Q: What are we starting from, and how does it sit?

A: The target is the flagellar protein FliS from Thermoleophilia: MHADPRPHVVETARPDELVLLLFGGAVRFGREAVMAFEAGDRDRGLARIARVRAILHELDDKLDRKAGTIGRHLGAIYDYLLRRLDPDSVTAEGTREVISDIETLAETWSVLVERRDAELAEA

The starting design is a 93-residue minibinder: MSEEERIARIFEELDKLLDELVEENKNGDSARELKALRNFFRLFKRLFKEGNISEETAKSFFDLLAELVKSLAPDSEIAQKIYDAIDEFKAQQ

Its second and third helices lie against a helical face of FliS. Binder F40, L43, F44, L47 and L64 cover a patch that includes target I70, I77, Y80 and L105, while binder R46 forms a salt bridge with target D101. All structures and binding effects here are computed predictions, not experimental findings.

Q: Does A36L/L47I cost us anything in binding?

A: Yes, predicted binding falls. In the parent, the best design so far, A36 rests against target E107 and L47 against target I77 and Y80. The candidate cannot be placed reliably. Added bulk at 36 or altered branching at 47 could be responsible.

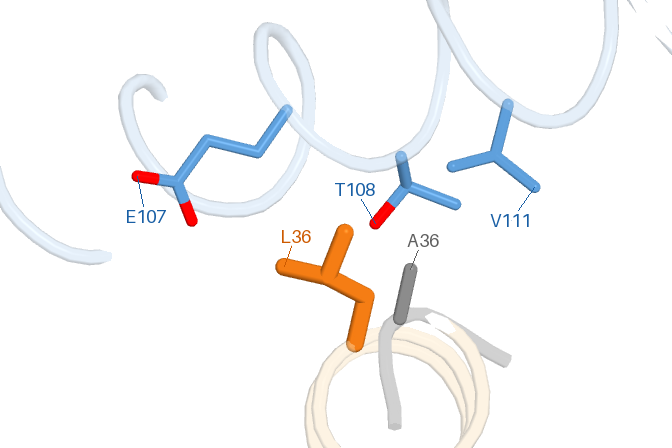
A36L beside target E107, T108 and V111, with the old side chain gray, the new orange and target residues blue. Throughout, dashed lines are the polar contacts of just the one model drawn; the discussion ignores those that don't recur across predictions.

Q: True or false: N39H/L64Y would favor binding.

A: False; it is predicted to disfavor binding. H39 hydrogen-bonds to target E107, which N39 only grazes, and Y64 extends leucine's contact with target I70 to T69 and H73. However, binder F61 loses a backbone hydrogen bond to H73. Neither change can be blamed individually.

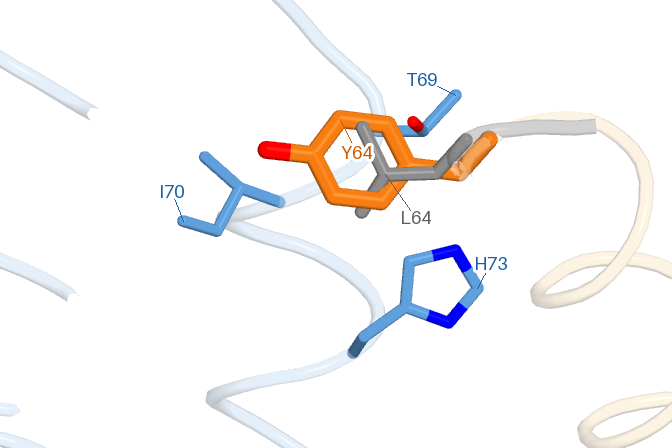
L64Y with target T69, I70 and H73.

Q: Assume F40H were introduced. Is binding predicted to drop?

A: No, it's predicted to rise greatly. F40 lies against target I70, L105 and T108. Histidine keeps the latter two contacts and hydrogen-bonds to target H73 and T108, suggesting that this spot suits a ring with polar atoms. Binder R32 also gains a salt bridge with target E107, though binder N52 lets go of target Y80 and R83. This becomes the parent.

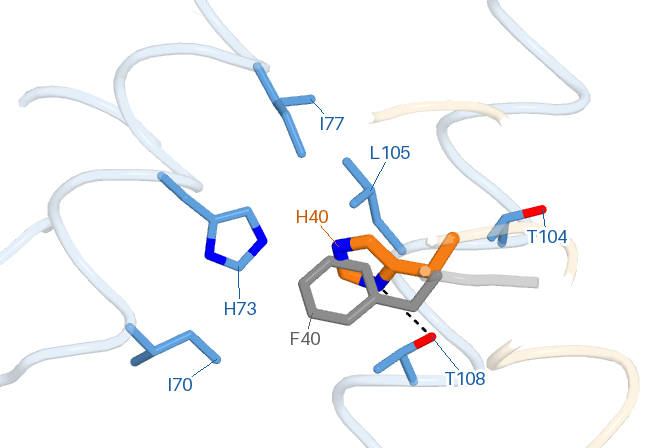
F40H among target I70, H73, I77, T104, L105 and T108.

Q: Is L43R/E56D predicted to be the better binder?

A: No, it's predicted far worse, with no dependable placement. L43 nestles among target I77, Y80, D101 and L105, and E56 pairs with target R72. Arginine may bury a charge in largely nonpolar surroundings, and the shorter aspartate may reach R72 poorly.

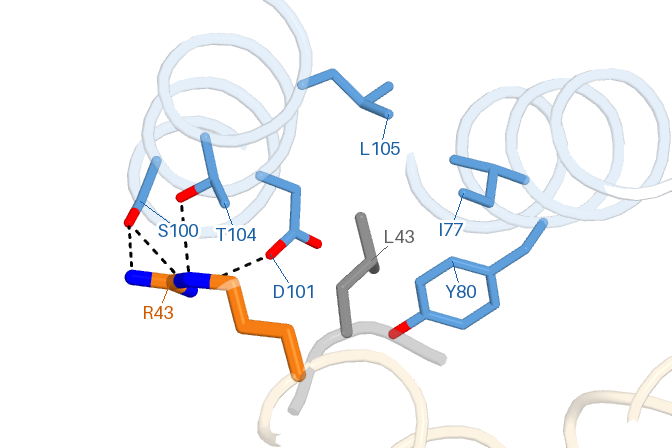
L43R among target I77, Y80, S100, D101, T104 and L105.

Q: Does N39H alone lose affinity?

A: Yes, predicted affinity falls sharply. N39 now touches target T104, and histidine leaves the binding arrangement uncertain. A ring may be hard to accommodate next to binder H40, though no contact shows this.

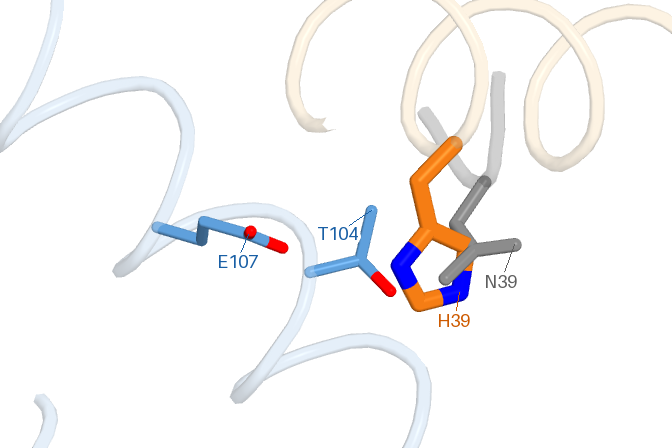
N39H near target T104 and E107.

Q: What does L47P/E56H do to the strength of the complex?

A: It greatly weakens the predicted complex, and no convincing arrangement emerges. The changes remove the leucine covering target A76, I77 and Y80 and the charge paired with target R72. Proline also tends to disrupt helices, so several causes are plausible.

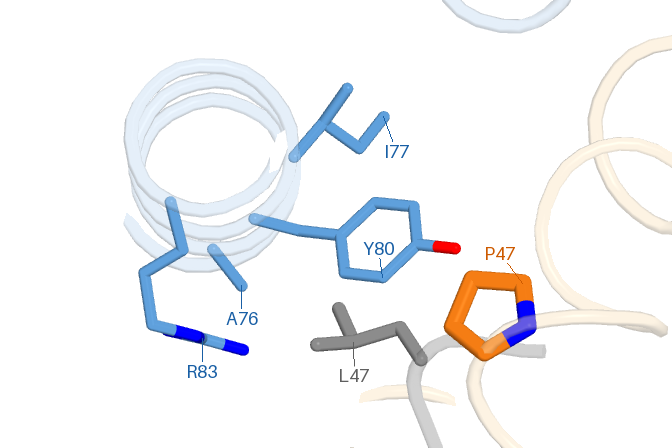
L47P near target A76, I77, Y80 and R83.

Q: Does N39A/S60D cost us binding?

A: Yes, modelled binding declines. A39 only brushes target T104. D60 trades serine's hydrogen bonds to the backbone of target T69 and H73 for a salt bridge with target R72. The binder shifts, gaining links to target E114 and R115 but pulling its L43 off target I77 and Y80, which may outweigh those gains.

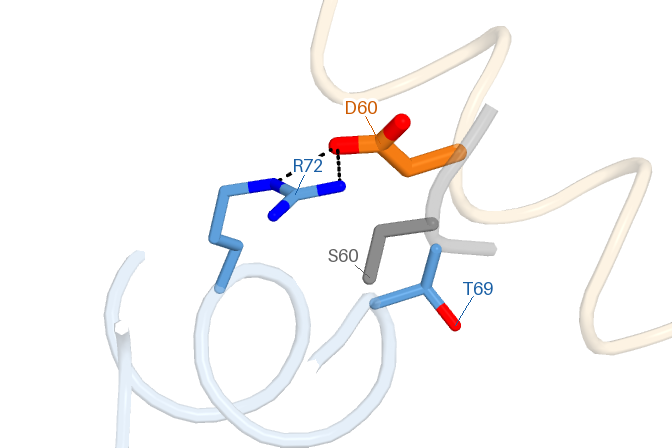
S60D with target T69 and R72, the old binder laid onto the new pose.

Q: True or false: S60G would favor binding.

A: False; weaker binding is expected. Glycine hardly reaches the target, and binder T57 loses touch with target H73. Serine's small hydroxyl group probably helps anchor this helix to the target backbone.

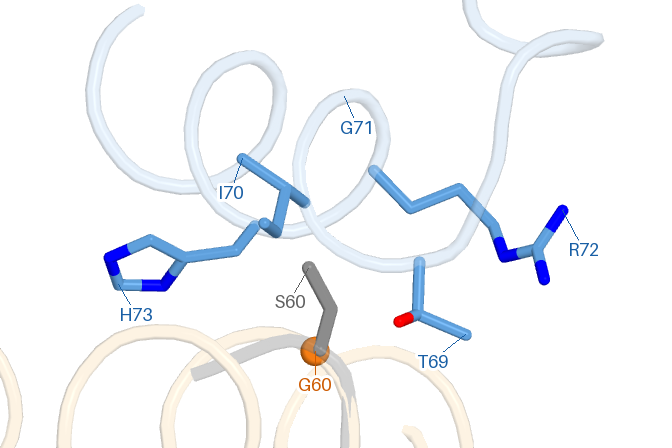
S60G beside target T69, I70, G71, R72 and H73.

Q: With L43H, is binding predicted to drop?

A: Yes, steeply, and the binder cannot be positioned with confidence. A flat, polar ring is probably a poor substitute for leucine among target I77, Y80 and L105.

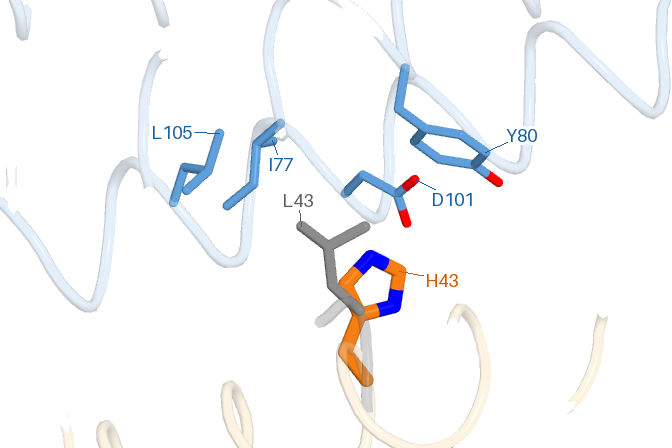
L43H among target I77, Y80, D101 and L105.

Q: Is T57I/E67L predicted to bind better?

A: Yes, it's predicted better. T57 touches target H73, and isoleucine reaches target R72 as well. L67 gives up glutamate's salt bridges with target R115 and R116 and meets target I70. Extra nonpolar contact may explain the gain, but the credit belongs to the pair, and both are carried forward.

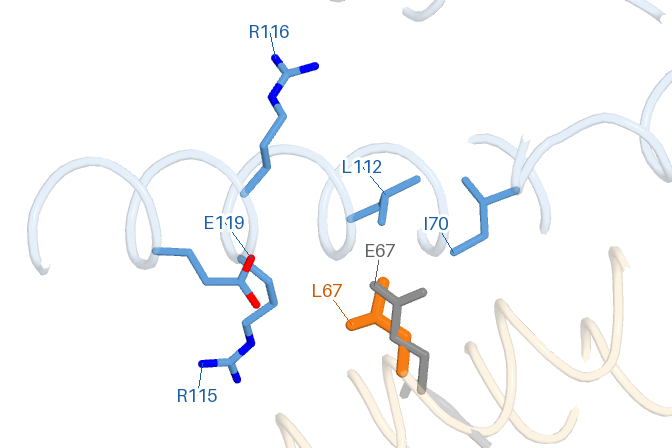
E67L with target I70, L112, R115, R116 and E119.

Q: Does R46N/S71E lose affinity?

A: Yes, predicted affinity is lost. N46 drops arginine's salt bridge with target D101 and just skims target Y80. E71 adds a salt bridge to serine's contact with target R115, while binder S60 loses its hydrogen bond to target H73. The new charge pair apparently fails to compensate.

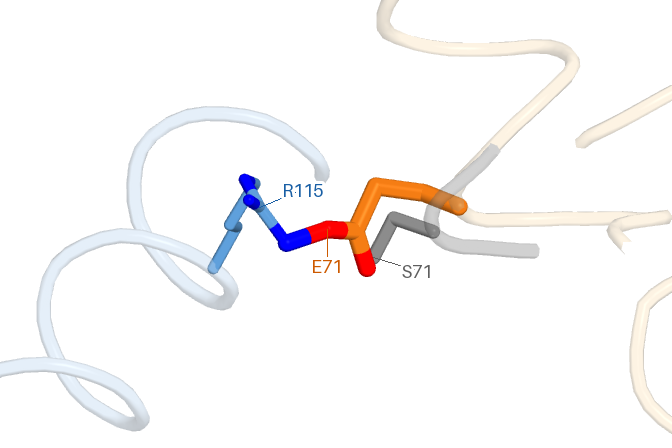
S71E beside target R115.

Q: What does L64F do to the complex?

A: It strengthens it in the predictions. Leucine touches target I70, H73 and L112; phenylalanine keeps the first two, and binder S60's hydrogen bond to H73 is absent. The broad ring may fit better, but the contacts alone don't explain the gain. F64 joins the parent.

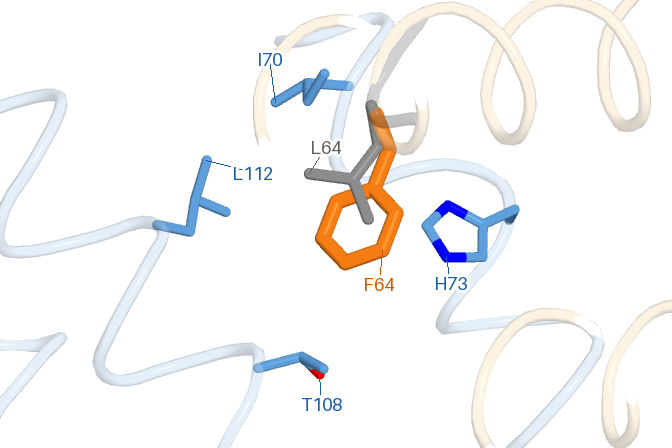
L64F among target I70, H73, T108 and L112.

Q: Does Q93N cost us anything?

A: No, predicted binding holds about level. Neither amide makes lasting contact with the target from the binder's tail. The parent keeps Q93.

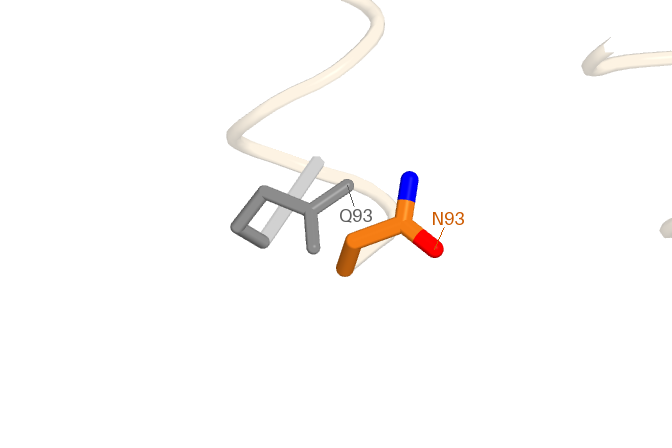
Q93N, with no target residue close enough to draw.

Q: True or false: F61Y would favor binding.

A: False; it is predicted to disfavor binding strongly. Both rings touch target H73, but with tyrosine, binder H40 loses its hydrogen bonds to target H73 and T108, and binder E33 approaches the like-charged target E114. The added hydroxyl seems to unsettle the surrounding fit.

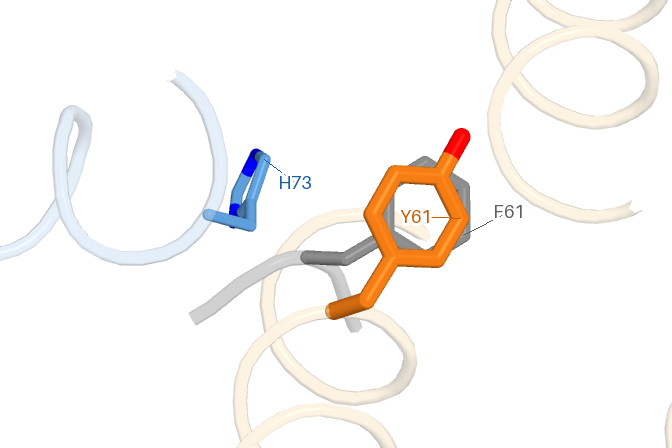
F61Y beside target H73.

Q: Assume N52E were introduced. Is binding predicted to drop?

A: Yes, it's predicted to drop. N52, in a binder loop, has no stable target contact; glutamate reaches target Y80 and pairs with R83. Yet binder N39, L43 and L47 lose touch with target T104, Y80 and A76 respectively. The gain at the edge may come at the center's expense.

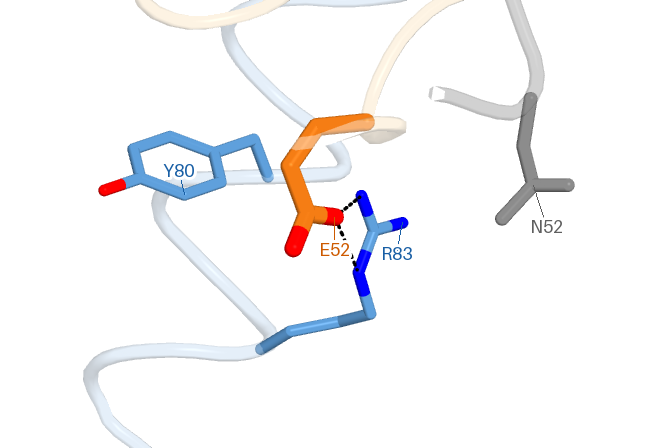
N52E with target Y80 and R83, the old binder laid onto the new pose.

Q: Is L47Q predicted to be the better binder?

A: No, it's predicted much worse. Glutamine still meets target A76 and Y80 and hydrogen-bonds to A76's backbone, but loses leucine's contact with target I77. Binder E50's salt bridge with target R83 also goes. This patch appears to need nonpolar cover more than a hydrogen bond.

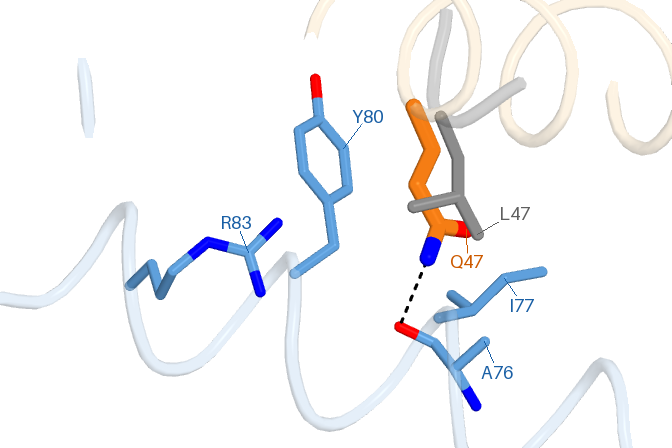
L47Q with target A76, I77, Y80 and R83.

Q: Does L72E lose affinity?

A: No, predicted affinity is roughly preserved. Both side chains touch target V111, so this spot seems to tolerate a charge. The parent keeps L72.

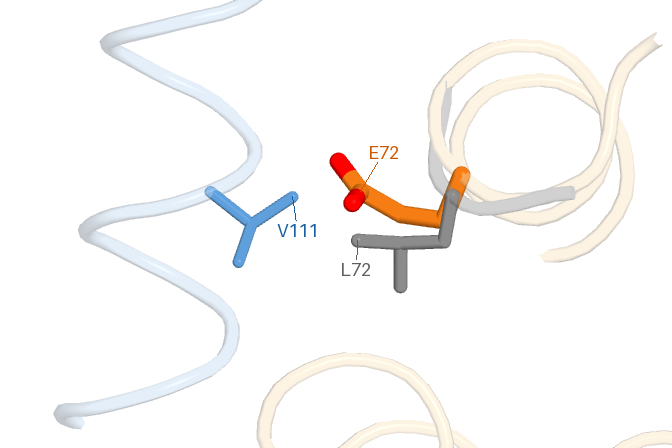
L72E beside target V111.

Q: What does L68I do to the complex?

A: It weakens the modelled complex. Isoleucine keeps leucine's contacts with target V111 and L112 but misses T108, and binder S60 slips off target R72. Branching nearer the backbone probably fits less well.

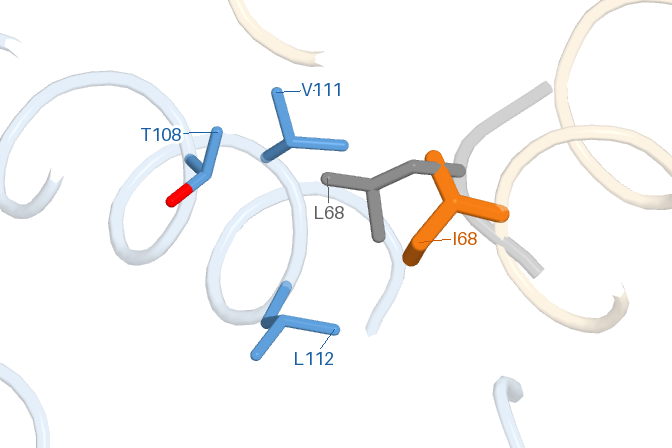
L68I with target T108, V111 and L112.

Q: Which design comes out best?

A: The one carrying F40H/T57I/L64F/E67L, predicted to bind far better than the start, with a confidently modelled interface: MSEEERIARIFEELDKLLDELVEENKNGDSARELKALRNHFRLFKRLFKEGNISEEIAKSFFDFLALLVKSLAPDSEIAQKIYDAIDEFKAQQ

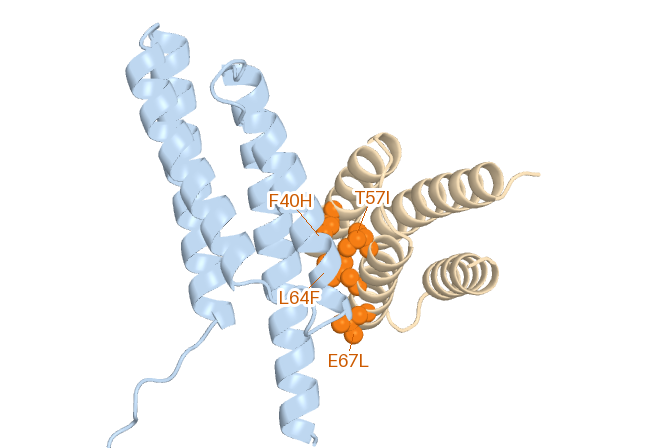
The final complex, with the target pale blue, the binder pale orange and side chains that differ from the start as orange spheres.

Q: What does this target want from a binder?

A: On the binder's second helix, the predictions favor histidine at 40, hydrogen-bonded to target H73 and T108, and leucines at 43 and 47 covering target I77 and Y80. On the third, they favor serine at 60 against the target backbone, phenylalanines at 61 and 64 around target H73, and leucine at 68 against target T108, V111 and L112. Isoleucine at 57 and leucine at 67 are favored as a pair. The best design also keeps salt bridges from binder R32, R46, E50 and E56 to target E107, D101, R83 and R72 respectively, though none is tested alone.

The predictions disfavor polar replacements at 43 and 47, histidine at 39, glycine at 60, tyrosine at 61 and isoleucine at 68. They also caution against new salt bridges that come with the loss of central contacts. Binder positions 72 and 93 tolerate the changes tried.